# Substitutions in a minibinder against a Patescibacteria exonuclease domain-containing protein

The target is an exonuclease domain-containing protein from the Patescibacteria group.

Target sequence: MQRNDLLVWMDLEMTSLRDVLTDKITEIAVVLTDKDLNIVAEGPDIVIQVDQALFDNIPSSARSTHDESGIEAAVAKSTVTAEQAEREILAFLKEHVTPQSAPLCGNSIHMDRHFLCIHMRSVSDYLFYRCIDVSSIKELARRWNQPLYEEAEQRKGIKPHRAKADIMKSIEELRFYRDNFFNI

Starting binder sequence: GKEERDKLFAGMTSEDLNDKIFYQGLKIRAVEEQGDKAKAKRMRDALDKFDDEYMAVKKAEAAQ

Here is the predicted structure of the unmutated complex.
């Protein structure tokens, strides 16, 4: 049964960040939480087949990230197209989420929304137009309680740059700010 | 030089630099669409400095 009170957490990995039109999504994952940040359902984590030649000309920043994450080897093994991934993510959302009811959540989630709007439009259109961006809360913490911000960054540690694992870190980061930065 | 880089990148984490690379890419595309190829090239060349700073910051973060 669809719910209208869920938060949709997503993370996308890309070939690079330099050009939203020519770079491709290499991994996408989705996790659902309730308003209290309890996990309701873990959706698919899909590595997407892309032309291996795209990895030949990426900038050093993207190369470094991909070397650490192992995504290039995972992409080489994948047989899932971007179109298939879009259908799988959308099917998961339709199973659990009332259309246009759930905000898109994550860190710097505006970048993920750009890539979704270009490359997986049906997923972007299924979500509510507003986002919950943990990076926005982080920016407030950096300004209003810098020691707390520094503690949050220490606890987060090294980001693995794999989609579902990065989602879990984002959820934990928001839990930390809920418990320590907000008075609720 | 270093002073210019420090002014441009002061206090940024590697995650901050990834965000900046993304938005700089959007700006470069807008300049290309306006037909100013020379400006787009200068901006793209400057974008390589963002990558260099990312690698330096990432190395410093790993040493912590």
């Amino acid at each position: 049964m669809q719910r209208n009170d869920l938060l949709v957490w997503m993370d996308l990995e890309m070939t690079s960040l330099r050009d939203v039109l020519t770079d491709k999504i290499t991994e996408i994952a989705v996790v659902l939480t309730d308003k209290d940040l309890n996990i309701v359902a873990e959706g698919p984590d899909i590595v997407i087949q892309v032309d291996q030649a795209l990895f030949d000309n990426i900038p050093s920043s993207a190369r470094s990230t991909h070397d650490e994450s192992g995504i290039e080897a995972a992409v080489a093994k994948s047989t899932v197209t971007a179109e298939q991934a879009e259908r799988e993510i959308l099917a998961f959302l339709k199973e659990h989420v009332t259309p246009q009811s759930a905000p898109l959540c994550g860190n710097s989630i505006h970048m993920d929304r750009h890539f979704l709007c270009i490359h997986m439009r049906s997923v972007s259109d299924y979500l509510f137009y507003r986002c919950i961006d943990v990076s926005s809360i982080k920016e407030l913490a950096r300004r209003w309680n810098q020691p707390l911000y520094e503690e949050a960054e220490q606890r987060k540690g090294i980001k693995p740059h794999r989609a579902k694992a990065d989602i879990m870190k984002s959820i934990e980061e928001l839990r930390f700010y809920r418990d320590n930065f907000f008075n609720i | 030089g270093k002073e210019e880089r420090d002014k441009l990148f002061a206090g940024m984490t590697s995650e901050d630099l990834n965000d900046k690379i993304f938005y700089q890419g959007l700006k470069i595309r807008a300049v290309e669409e306006q037909g100013d190829k020379a400006k787009a090239k200068r901006m793209r060349d400057a974008l390589d400095k963002f990558d260099d700073e990312y690698m330096a910051v990432k190395k410093a973060e790993a040493a912590q």

All structures and binding effects described here are computed, and none has been measured.

## 1. R29Q

The first candidate carries R29Q in binder helix 2, and predicted affinity falls relative to the starting design. The original arginine forms a salt bridge with target D19 and rests against target L21. Glutamine is shorter and neutral, so loss of the charge pair is a likely cause, although the candidate cannot be placed reliably on the target. The starting design remains the current lead.

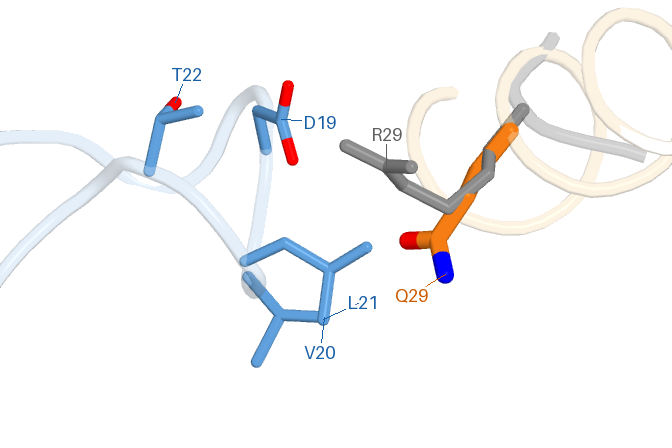
R29Q beside target D19, V20, L21 and T22, with the old side chain in gray, the new one in orange and target residues in blue. Only one of the repeated predictions is pictured each time, with dashes for its possible hydrogen bonds; the discussion ignores those that don't recur across predictions.

## 2. Y23R

With Y23R, also in helix 2, predicted affinity falls sharply. The binder's tyrosine lies against target H110 and hydrogen-bonds to it. A flexible, charged arginine may be a poor replacement for an aromatic ring beside this histidine, but the new binding geometry is too uncertain to confirm that.

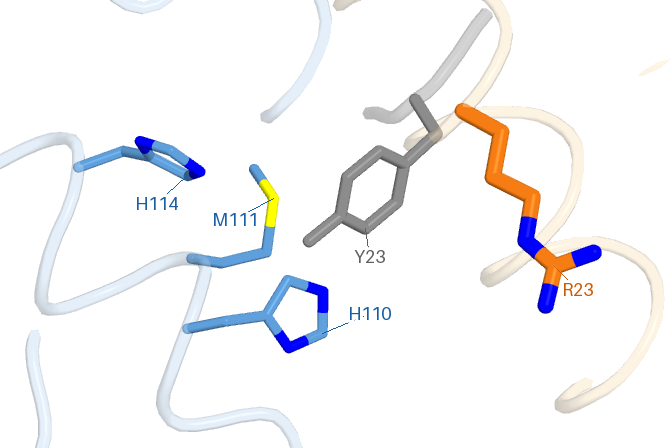
Y23R with target H110, M111 and H114.

## 3. D48N

Predicted affinity falls when binder helix 3 receives D48N. In the current lead, the aspartate makes a salt bridge with target R18. Asparagine has nearly the same size but no charge, which suggests that the charge matters here. No dependable model of the new complex is available to check this, and aspartate stays.

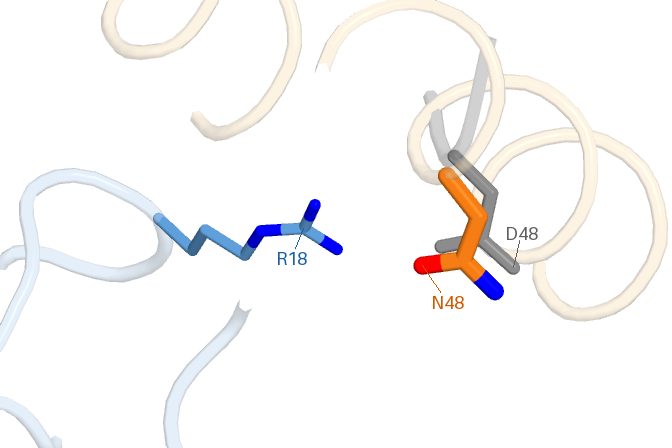
D48N next to target R18.

## 4. N18I

The helix 2 substitution N18I leaves predicted affinity about the same. The binder's asparagine sits against target L17, whereas isoleucine only grazes it. Binder F22 gains contact with that same leucine, perhaps offsetting the loss. The substitution is not adopted.

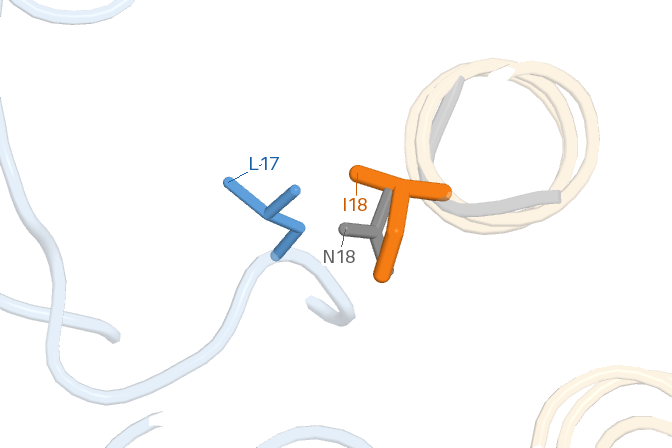
N18I alongside target L17.

## 5. D51Q

This candidate introduces D51Q in helix 3, and predicted affinity falls steeply. The binder's aspartate fits against target S61 and forms a hydrogen bond with it. Glutamine can also hydrogen-bond, so its extra length or missing charge may be responsible. That reading is tentative because the candidate's position on the target is unresolved.

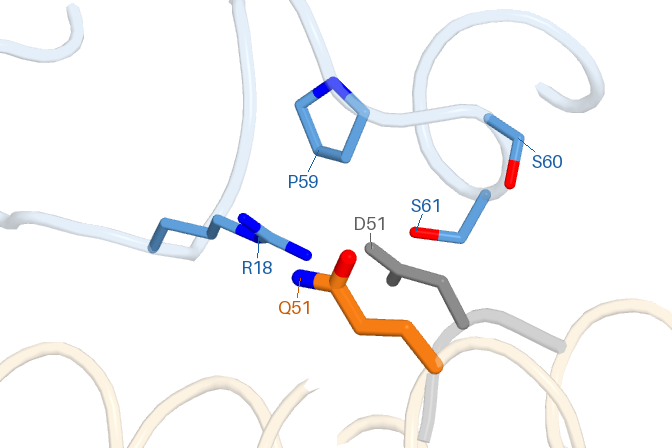
D51Q, overlaid on the earlier design's pose, with target R18, P59, S60 and S61.

## 6. N18I and R29K

Combining N18I with R29K makes predicted affinity fall. Like arginine, the lysine pairs with target D19 and contacts target L21, while the isoleucine merely brushes target L17 and M111. Binder F22 again reaches target L17, and binder D19 loses its packing against target M111.

Because N18I alone is neutral, suspicion rests on lysine or on the combination. Arginine's broad guanidinium group may suit the site better than an amine, though the retained contacts do not show why.

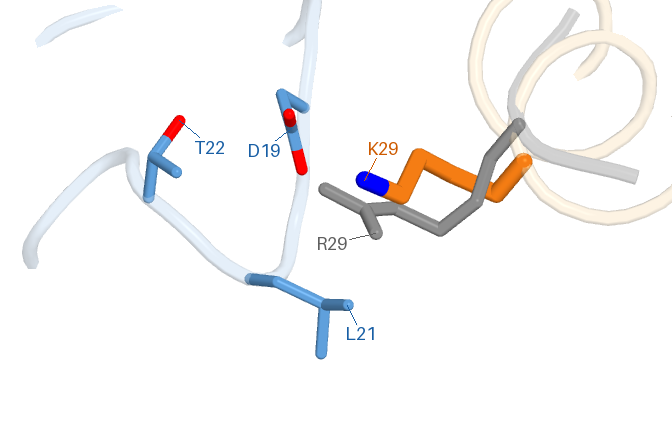
R29K near target D19, L21 and T22.

## 7. R29G

Predicted affinity falls with the binder substitution R29G. Glycine has no side chain to replace arginine's contacts with target D19 and L21, and it tends to destabilize helices. Either effect could contribute, but the modelled complex is too uncertain to distinguish them. The starting design is still the current lead.

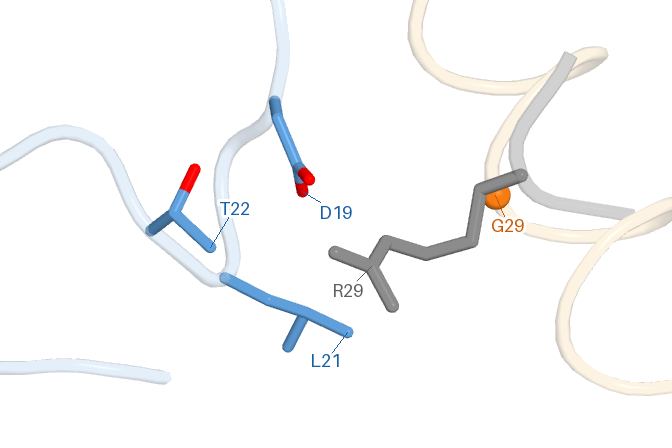
R29G with target D19, L21 and T22.

## 8. D19E

With D19E in binder helix 2, predicted affinity rises. Glutamate preserves aspartate's hydrogen bond to target S108 and its contact with target M111, and adds packing against S108. Elsewhere, binder L47 gains a backbone hydrogen bond to target R18, and binder D16 is no longer close to the like-charged target E139.

The extra methylene plausibly lets the same acidic group settle more snugly, with small adjustments across the interface. This candidate becomes the current lead.

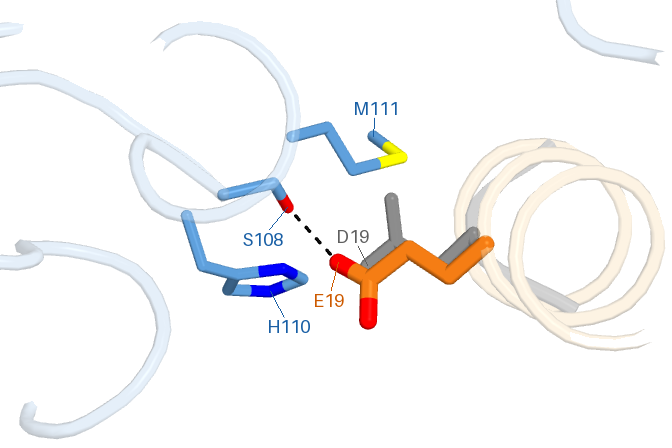
D19E beside target S108, H110 and M111.

## 9. K20Y and R29Q

Adding K20Y and R29Q to helix 2 of the new lead causes predicted affinity to fall. Neither lysine nor tyrosine at binder position 20 has a lasting contact with the target. Glutamine at position 29 still touches target L21 but loses the salt bridge to target D19, the likeliest source of the decline. Binder E15 gains hydrogen bonds to target S108 and S135, and binder L26 meets target H114, but these evidently do not compensate.

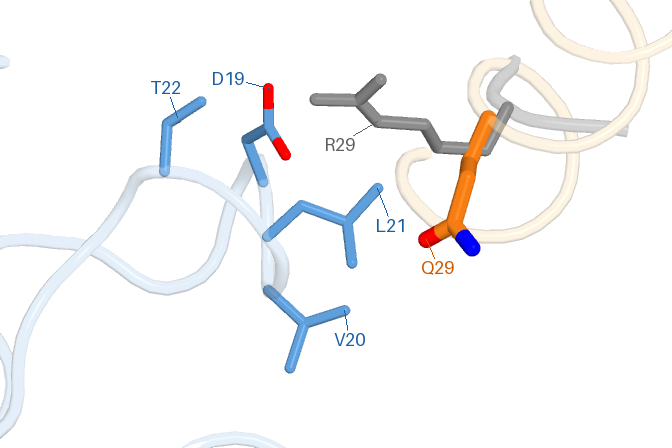
R29Q among target D19, V20, L21 and T22.

## 10. G11Q and R29Q

Here G11Q in helix 1 accompanies R29Q, and predicted affinity falls. Binder position 11 makes no consistent target contact before or after, while Q29 again keeps target L21 without pairing with target D19.

Binder F9 gains contact with target R142. Binder D51 picks up target S60 but loses a salt bridge to target R18, and binder D16 is back near target E139. Although this pair does not isolate a cause, the result agrees with that of R29Q alone. The current lead still carries only D19E.

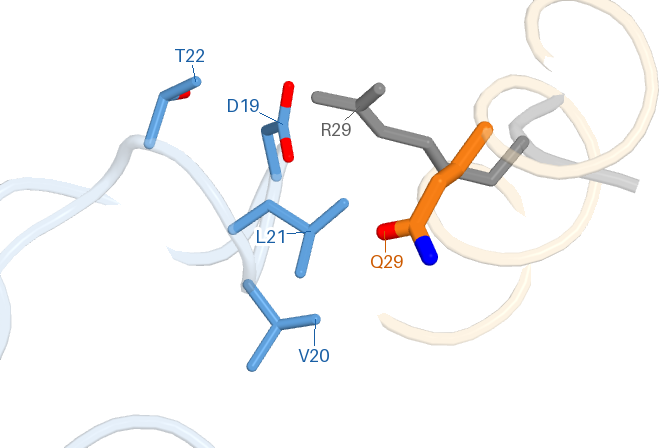
R29Q shown with target D19, V20, L21 and T22.

## 11. Q24M and V57F

Together, Q24M in helix 2 and V57F in helix 3 produce a large rise in predicted affinity. Neither position engages the target steadily, with either the old or the new side chain. The interface shifts elsewhere: binder D51 gains packing against target S61 and a hydrogen bond to its backbone, and binder D52 gains a hydrogen bond to target S60. Meanwhile, target R18 loses its contacts with binder L47 and its salt bridge with binder D51.

Direct contacts at the substituted positions do not explain the gain. The more hydrophobic side chains may alter how the binder's helices sit, but neither can be credited separately. Both join D19E in the current lead.

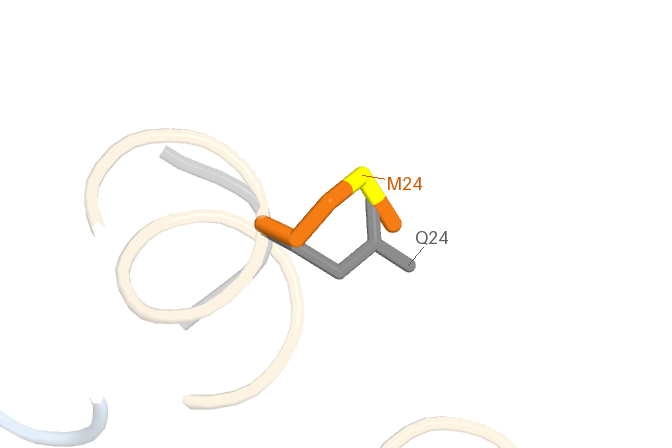
Q24M, with no target residue near enough to be drawn.

## 12. D52M

Predicted affinity is essentially unchanged by D52M in helix 3. Methionine gives up aspartate's hydrogen bond to target S60 and only skims that residue. This recently acquired bond therefore seems dispensable on its own. The current lead keeps D52.

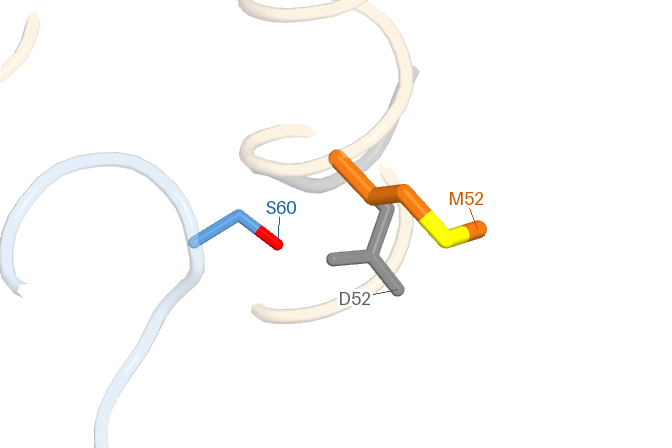
D52M next to target S60.

## 13. F22R

The helix 2 substitution F22R brings a large fall in predicted affinity. The binder's phenylalanine nestles among target H110, M111, H114 and F115. Arginine still contacts H110 and M111 and forms a hydrogen bond to H114, but the packing against H114 and F115 disappears. Binder D51 also loses contact with target P59. This aromatic, partly nonpolar patch appears to favor a hydrophobic ring over a charged group, so F22 stays.

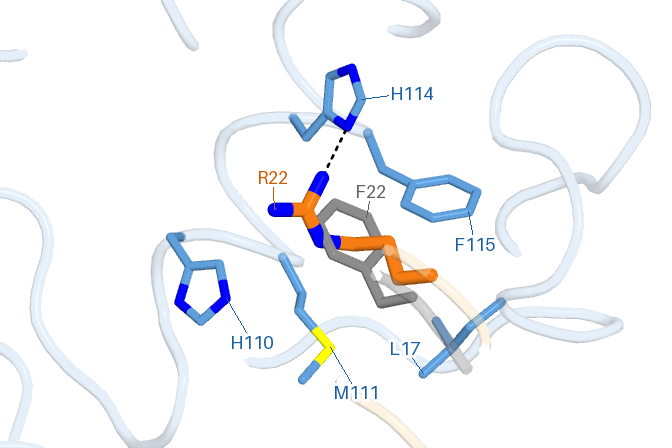
F22R amid target L17, H110, M111, H114 and F115.

## 14. R44L

With R44L in helix 3, predicted affinity holds about level. The binder's arginine lies near the similarly charged target R18, and leucine replaces that potential repulsion with packing against R18. Binder D51, however, loses its contact with target P59. The effects may cancel, or the repulsion may be weak to begin with. The substitution is not carried forward.

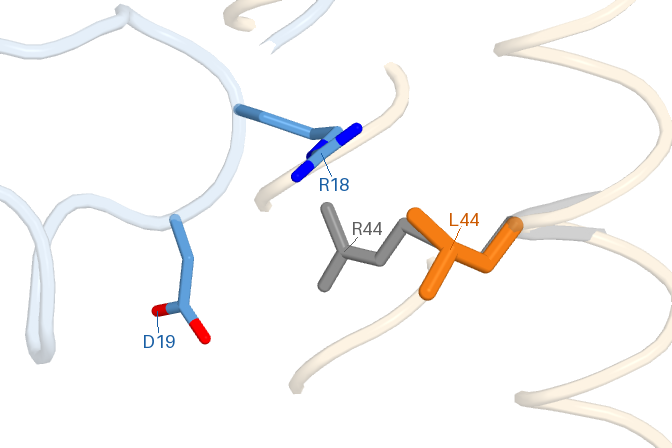
R44L near target R18 and D19.

## 15. E19D and D52E

This candidate pairs the reversion E19D with D52E, and predicted affinity falls. In the current lead, binder E19 hydrogen-bonds to target S108 and H110 and rests against S108. The shorter aspartate retains only the hydrogen bond to S108. At binder position 52, glutamate loses the hydrogen bond to target S60 and makes only glancing contact.

Since D52M is tolerated and D19E alone is favorable, shortening residue 19 is the more probable cause, although D52E may contribute.

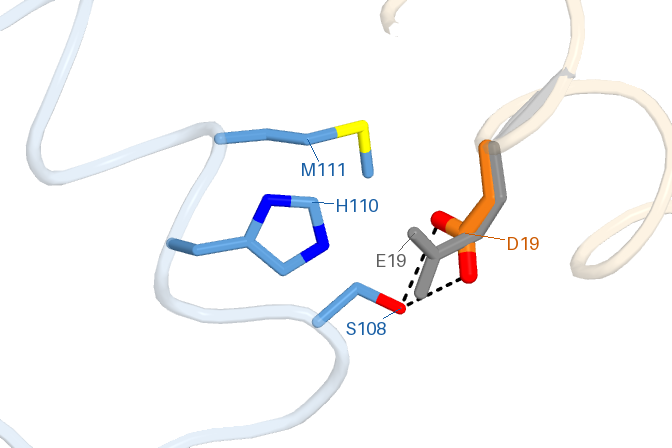
E19D with target S108, H110 and M111.

## Final design and the target's preferences

The best design overall is candidate 11, which carries D19E, Q24M and V57F. Its predicted affinity is far above that of the starting design, and its interface is modelled with confidence.

Final binder sequence: GKEERDKLFAGMTSEDLNEKIFYMGLKIRAVEEQGDKAKAKRMRDALDKFDDEYMAFKKAEAAQ

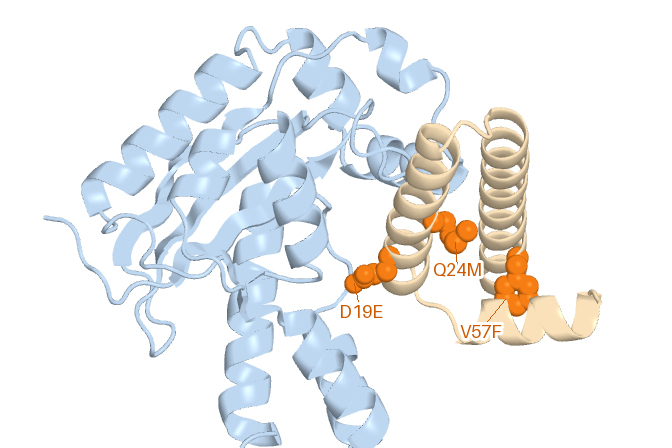
The whole final complex, with the target in pale blue, the binder in pale orange and the side chains introduced by D19E, Q24M and V57F as orange spheres.

On binder helix 2, the predictions favor an aromatic F22 against target H110, M111, H114 and F115, a glutamate at position 19 long enough to reach target S108 and H110, and arginine at position 29 for target D19 and L21. Tyrosine is preferred over arginine at position 23, even though it has no steady target contact in the final model. Binder E15 and D16 form salt bridges with target K138 and R142, respectively, but neither is tested by substitution.

On helix 3, the predictions favor aspartates: D48 to pair with target R18, and D51 to fit against target P59, S60 and S61. The hydrophobic pair M24 and F57 in the binder appears to help indirectly, while binder positions 18, 44 and 52 each tolerate the hydrophobic replacement tried.

The computed results argue against arginine at binder position 22 or 23, the amides N48 and Q51, a shorter acid at position 19, and glutamine, glycine or probably even lysine in place of R29.